The starting design was an 83-residue helical minibinder, modelled against an Rrf2 family nitric oxide-sensitive transcriptional repressor from Pseudomonadota. Its second helix lay across the target, flanked by the first helix beside a glycine-rich loop and the third against a target helix. None of these binders was made or assayed, and all structures and binding effects are computed predictions.

Target sequence: MRLSSYTDYALRTLVFLALKSDGLATISDIAQTYGISKNHLMKVAHQLSQLGYVEAVRGRGGGLRLGRRAEDIRIGDVVRATEQELDILECFSDSSTAFCRLNPTCVLKYALKEALGAFLAVLDDYTLADLVKPRRTLAGLLDLSPPPAAGSA

Starting binder sequence: QSPASRAEMLRAIRELYEEYKARNGGEFDDDEDTQDIFLLALLAIGSRYGVSDEDVFAAFHEAKRRNPGDSDRMVETFLRLLA

Co-folded model of the target and the binder:
């Protein structure tokens, strides 16, 4: 099983924004950090903004920030919203010939649905805040400044 | 796309452009990061009115190619390409 590139970069964008505590991230910074094209990232950021996970701040000095608190962003919800083929269990369209003896409602199809359910259930136990621990180490890996002391804007 | 819906979209794009100029002393900032966020906002407007991301990208890049260094003409060209 493999998540789409949209979902992969959506999760990476959210991680980047959660770690950047001191203002707005630019499209250039995120694209350069992860080595992805700006056009691809703009599509991802646009989708995340439509879903309410990202806020694009307009004008000079504008950029991206989280549209919700990291504690309020469940990873399972993000994956469901960005992954069109979680109904990949519409991978029921797999061409396995053993499947011909097991109708679409048979044990194999049912087992795969349970497996997907378990996968999403695990992700439902994580928030974006959970993913960005330890914060200092991760910020360092992305070349981000650590959060400033209280009273910094 | 209805003529009224298209006119509404074009107005929204002009308002966005004037907002960007107003926030920068009356000039459109050609800084790459500012233009990236401007283009992202154009994608949002396009989606509201049923214009694909690909059509917005194509129109924006073509408008920039035709009008280097002239943001007023670039935006007018962009509006014509989307119309």
């Amino acid at each position: 099983m493999r998540l789409s590139s949209y979902t992969d970069y959506a999760l990476r964008t959210l991680v980047f924004l959660a770690l950047k505590s001191d203002g707005l991230a630019t499209i250039s910074d995120i694209a350069q950090t992860y080595g992805i094209s700006k056009n691809h990232l703009m599509k991802v950021a646009h989708q995340l903004s439509q879903l309410g996970y990202v806020e694009a701040v307009r004008g000079r000095g504008g950029g991206l920030r989280l549209g919700r608190r990291a504690e309020d962003i469940r990873i399972g919800d993000v994956v469901r919203a960005t992954e069109q083929e979680l109904d990949i269990l519409e991978c029921f369209s797999d061409s396995s010939t053993a499947f011909c003896r097991l109708n679409p409602t048979c044990v194999l199809k049912y087992a795969l649905k349970e497996a997907l359910g378990a996968f999403l259930a695990v992700l439902d136990d994580y928030t974006l805040a959970d993913l960005v621990k330890p914060r200092r180490t991760l910020a360092g890996l992305l070349d981000l400044s650590p959060p400033p002391a209280a009273g910094s804007a | 796309q209805s003529p009224a819906s298209r006119a509404e979209m074009l107005r929204a794009i002009r308002e966005l452009y004037e907002e960007y100029k107003a926030r920068n002393g009356g000039e459109f900032d050609d800084d790459e990061d500012t233009q990236d966020i401007f283009l992202l906002a154009l994608l949002a407007i396009g989606s509201r009115y049923g214009v694909s991301d690909e059509d917005v990208f194509a129109a924006f890049h073509e408008a920039k190619r035709r009008n280097p260094g002239d943001s007023d003409r670039m935006v007018e060209t962009f509006l014509r390409l989307l119309a």

In the middle of the interface, binder Leu39, Leu40 and Leu43 covered a patch formed by target Met42, Ala45 and His46. Around it, the binder's acidic side chains paired with target Lys38, Lys43, Arg58 and Arg60. Each mutant was built on the best design so far, called the reference, and compared with it.

The first mutant, R80A, shortened an arginine on binder helix 4 that had no lasting contact with the target. Predicted binding was essentially unchanged, and the starting design remained the reference. The alanine also stayed clear of the target, as expected for a position outside the interface.

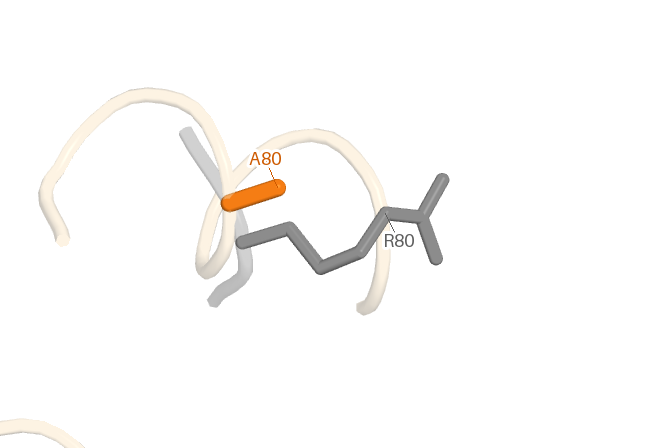
The R80A site is shown with the old side chain in gray and the new one in orange; target residues, blue in close-ups, are too distant to appear here. Here and below, any dashes link polar atoms that lie close in one sampled model; the text follows the consensus of the predictions, so the two can differ.

D36F replaced a helix 2 aspartate that formed a salt bridge with target Lys38, hydrogen-bonded to Ser28 and rested against Ile27 and Met42. The result was a large predicted loss, and the mutation was dropped. The ring found hydrophobic neighbours in target Ile27, Leu41, Met42, Ala45 and Leu64, but both polar links disappeared, as did the salt bridge from binder Glu54 to target Lys43. The added nonpolar contact probably could not make up for a carboxylate that satisfied a charge and a hydroxyl at once.

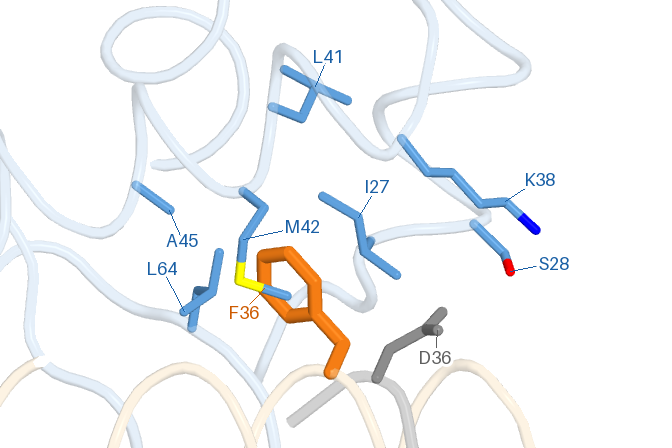
D36F is shown with target Ile27, Ser28, Lys38, Leu41, Met42, Ala45 and Leu64.

E32Q neutralized a glutamate near the start of helix 2 that paired with target Lys38. Predicted binding held about level, so the reference stayed. The glutamine only grazed Lys38, and binder Asp36 lost its hydrogen bond to target Ser28, while the backbone of binder Leu43 gained one to target His46. This salt bridge seemed dispensable, at least with a polar side chain of similar size in its place.

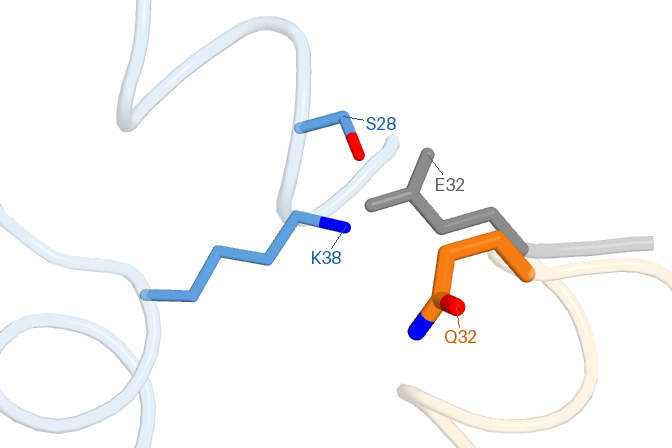
E32Q is shown beside target Ser28 and Lys38.

I37F+F57D enlarged a helix 2 isoleucine lying against target Gly63 and put an acid in place of the helix 3 ring that touched target Asn39, Met42 and Lys43. The pair was predicted to diminish binding sharply and was discarded. The mutant could not be placed reliably on the target, leaving no new contacts to interpret. A ring at position 37 may have crowded the target backbone, or an aspartate at 57 may have been costly to bury against methionine, but the effects could not be separated.

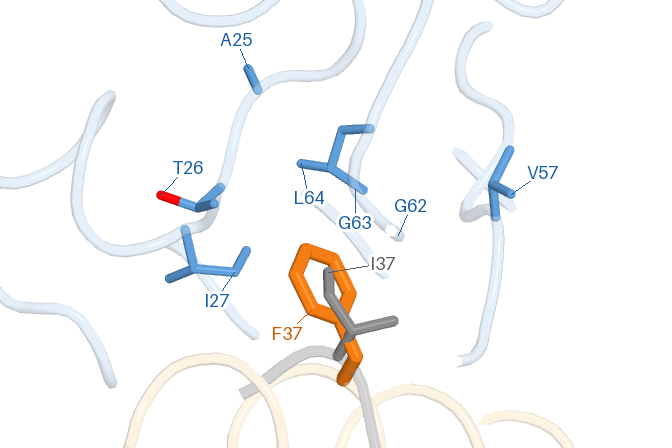
I37F is shown with nearby target residues, including Thr26, Ile27, Gly62, Gly63 and Leu64.

E32Y exchanged the helix 2 glutamate that paired with target Lys38 for an aromatic residue. Predicted binding was reduced, and the mutation was not kept. The tyrosine hardly reached Lys38, and binder Asp36 again lost its hydrogen bond to target Ser28. Glutamine had given up the same interactions without penalty, so those losses alone did not explain the result. The bulkier ring may simply have suited this polar edge less well.

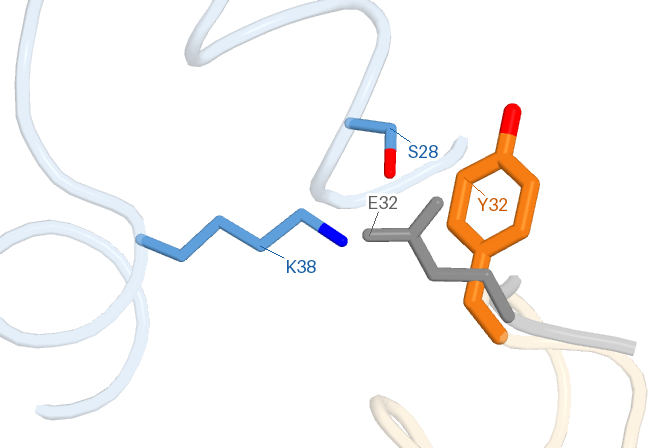
E32Y is shown beside target Ser28 and Lys38.

E19D+R23K made conservative changes on helix 1, where Glu19 formed a salt bridge with target Arg58 and Arg23 brushed target Arg58 and Gly59. There was no appreciable change in predicted binding, and the reference stood. Asp19 preserved the bridge, while Lys23 settled against both target residues, bringing its positive charge near that of Arg58. Binder Tyr20 no longer packed against Gly59. Small gains and costs may have cancelled.

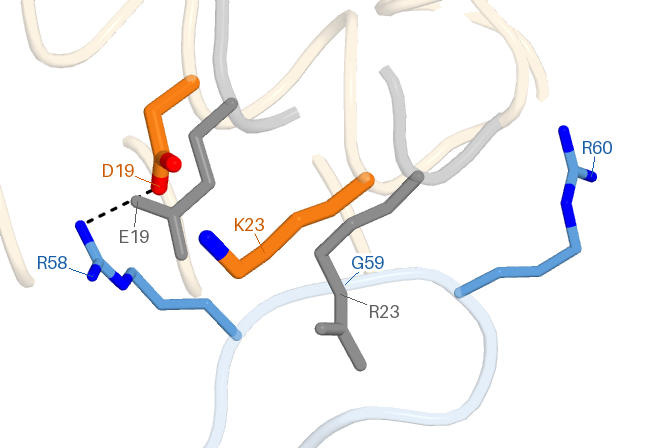
E19D and R23K are shown with target Arg58, Gly59 and Arg60.

D33R+E54D reversed the charge of a helix 2 aspartate that touched target Thr26 and hydrogen-bonded to Ser28, and shortened the helix 3 glutamate paired with target Lys43. Predicted binding improved, and this mutant became the reference. Arg33 kept the Thr26 contact and reached the target loop, hydrogen-bonding to the backbone of Gly61 and Gly62, while Asp54 retained the salt bridge. Binder Glu32 picked up a hydrogen bond to target Ser28 and binder Ile37 met Gly62, although binder Ser47 lost its bond to target His46. Glycines leave their backbone accessible to a long donor such as arginine, which made Arg33 a plausible source of the gain, but neither mutation was tried alone.

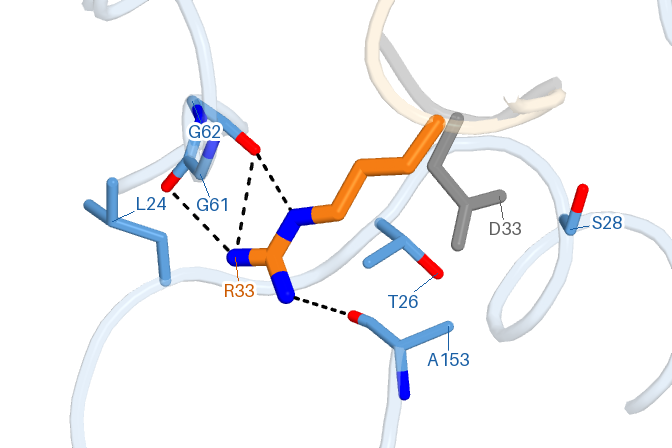
D33R is shown with nearby target residues, including Thr26, Ser28, Gly61 and Gly62.

R23E put an acid on helix 1 where the arginine had only skimmed target Arg58. It gave a predicted loss and was set aside. Glu23 did form a salt bridge with Arg58, but packing was lost between binder Leu16, Tyr20 and Asp36 and target Arg58, Gly59 and Lys38, respectively. Those losses may have outweighed the new charge pair and the contacts gained elsewhere, especially as binder Glu19 already offered Arg58 a partner.

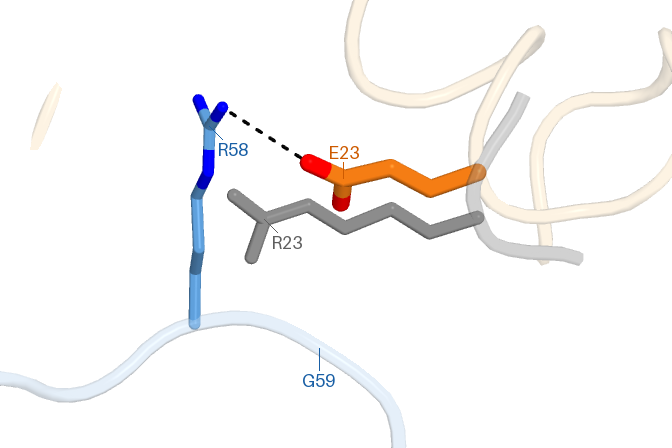
R23E is shown next to target Arg58 and Gly59.

Y20F+E32K altered both helix 1 and helix 2. Tyr20 had lain against target Arg58 and Gly59 and hydrogen-bonded to the Gly59 backbone, while Glu32 had engaged target Ser28 and Lys38. Predicted binding was greatly reduced, and neither mutation was retained. Phe20 kept only the Arg58 contact, Lys32 found no stable partner, and binder Leu16 lost touch with Arg58. Removing the hydroxyl and placing a positive charge near Lys38 were both plausible costs, in unknown proportions.

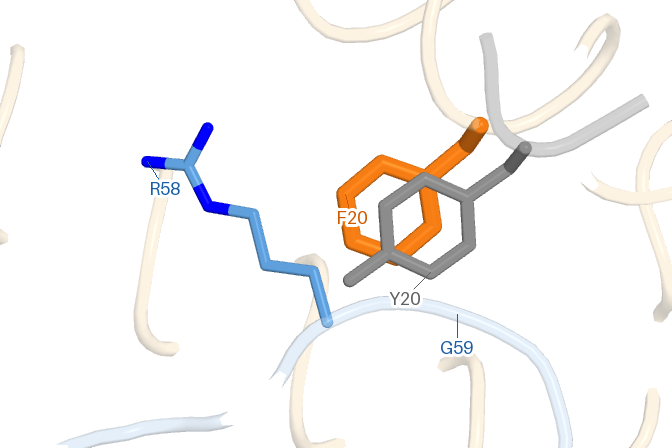
Y20F is shown next to target Arg58 and Gly59.

R33H+L40W replaced the helix 2 arginine bonded to the backbone of target Gly61 and Gly62, along with the central leucine seated on target Met42, Ala45 and His46. A large predicted loss followed, leaving the reference in place. No trustworthy arrangement of the complex emerged. Histidine may have been too short to reach the loop, and tryptophan too large for the leucine's space, but either could have accounted for the result.

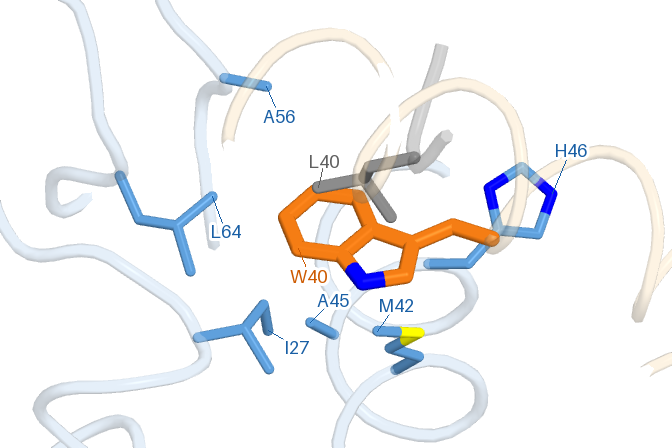
L40W is shown among target Ile27, Met42, Ala45, His46, Ala56 and Leu64.

F57I swapped the helix 3 ring that contacted target Asn39, Met42 and Lys43 for a smaller, branched hydrophobe. This was predicted to boost binding and was carried into the reference. Ile57 touched the same residues, and binder Asp53 gained a hydrogen bond to target His46, although binder Asp36 lost its packing against target Lys38. The smaller side chain may have let helix 3 sit more comfortably while keeping the nonpolar cover that the earlier aspartate could not have supplied.

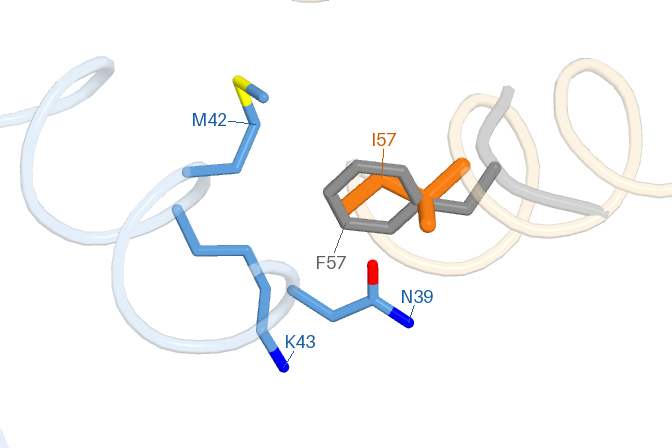
F57I is shown with target Asn39, Met42 and Lys43.

R23E was then applied to this reference, in which Arg23 hydrogen-bonded to the backbone of target Arg58. Predicted binding was about the same, so the arginine stayed. Glu23 again formed a salt bridge with Arg58, and the backbone of binder Ala44 gained a hydrogen bond to target His46. No neighbouring contacts were lost this time, which suggested that the mutation's cost depended on the surrounding interface.

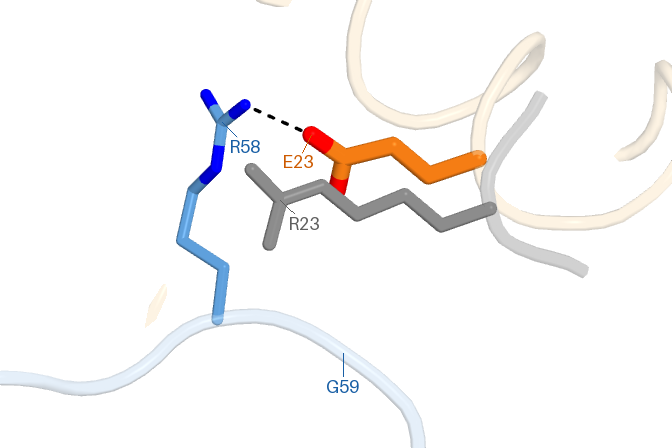
R23E is shown with target Arg58 and Gly59.

L10V trimmed a helix 1 leucine that made no consistent contact with the target. It brought neither a predicted gain nor a loss and was not adopted. The valine was equally uninvolved in the interface, and the modelled fold apparently tolerated it.

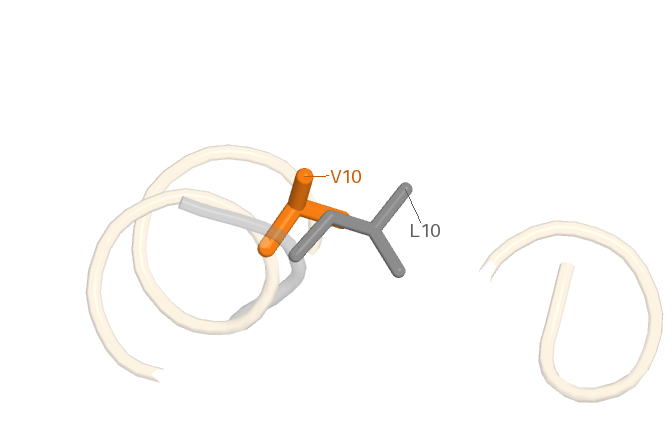
L10V is shown with no target residue near enough to be drawn.

R23Y placed an aromatic ring at the helix 1 position that bonded to the backbone of target Arg58. Predicted binding scarcely moved, and the reference was retained. Tyr23 lay against target Arg58 and Gly59, and the backbone of binder Ala44 again bonded to target His46. Trading a hydrogen bond for packing at this edge appeared to be an even exchange.

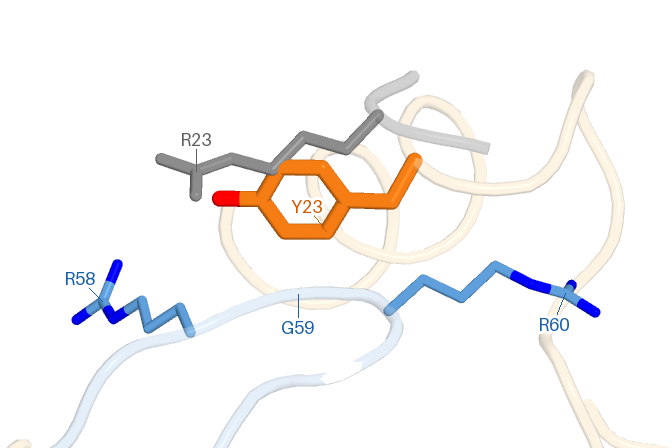
R23Y is shown alongside target Arg58, Gly59 and Arg60.

A41E introduced an acid on helix 2, where the alanine had made only glancing contact with target Arg58. The outcome was a predicted gain, and the mutant became the reference. Glu41 formed a salt bridge with Arg58, and binder Ile37 gained contact with target Ala56. Glutamate at binder position 23 had reached the same arginine without benefit. Position 41 probably offered better geometry, and the alanine had little interaction to give up.

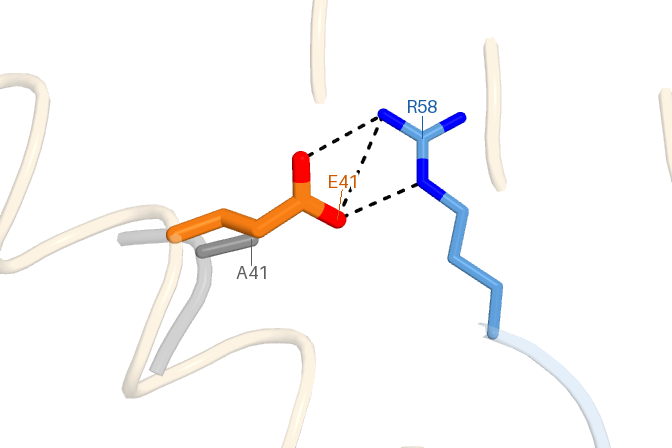
A41E is shown with target Arg58.

L43A+D53K cut back a helix 2 leucine that covered target Met42 and His46, and reversed the charge of a helix 3 aspartate that touched target Lys43 and hydrogen-bonded to His46. Predicted binding fell steeply, and the pair was rejected. Ala43 still touched His46 and bonded to it through the backbone, but no longer reached Met42. Lys53 lay against target Lys43 and His46 without the aspartate's hydrogen bond. Lost hydrophobic cover and neighbouring positive charges could each have contributed.

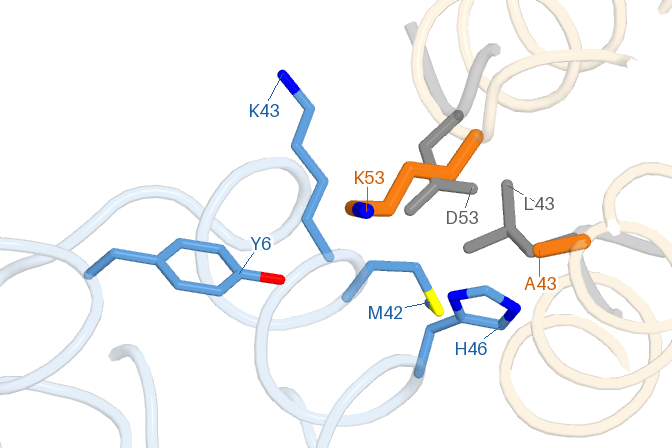
L43A and D53K are shown with target Tyr6, Met42, Lys43 and His46.

The best design overall was D33R+A41E+E54D+F57I, with a confidently modelled interface and greatly improved predicted binding over the start.

Final binder sequence: QSPASRAEMLRAIRELYEEYKARNGGEFDDDERTQDIFLLELLAIGSRYGVSDDDVIAAFHEAKRRNPGDSDRMVETFLRLLA

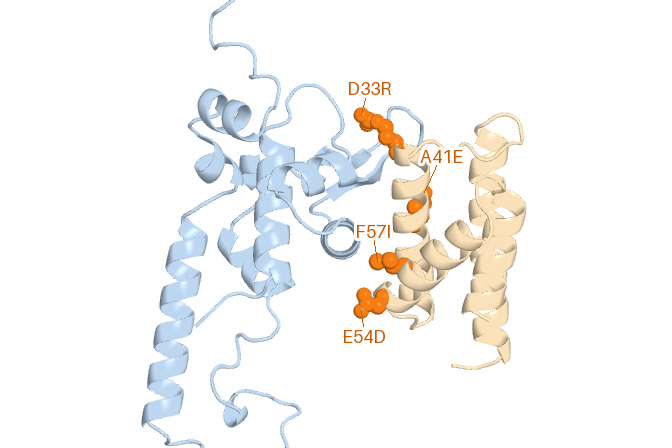
The whole final complex is shown with the target in pale blue, the binder in pale orange and the side chains that differ from the start as orange spheres.

Taken together, the predictions favored an aliphatic centre with a largely acidic rim. In the centre, binder leucines 39, 40 and 43 covered the patch around target Met42, Ile37 lay against the target's Ala56 and Gly63, and isoleucine was preferred to phenylalanine at binder position 57. On the rim, the favored binder had Asp36 facing target Lys38, Glu41 facing Arg58, Asp53 facing His46 and an acid at 54 facing Lys43. Arg33, which arrived together with Asp54, supplied a long hydrogen-bond donor for the backbone of the target's glycine-rich loop.

The predictions argued against aromatic residues at binder positions 32 and 36. On the weaker evidence of paired mutations, they also disfavored bulky rings at 37 and 40, lysine at 32 or 53, an acid at 57, shorter side chains at 33 and 43, and removal of the Tyr20 hydroxyl. The changes tried at binder positions 10, 19, 23 and 80 offered no predicted gain, even when they added a salt bridge.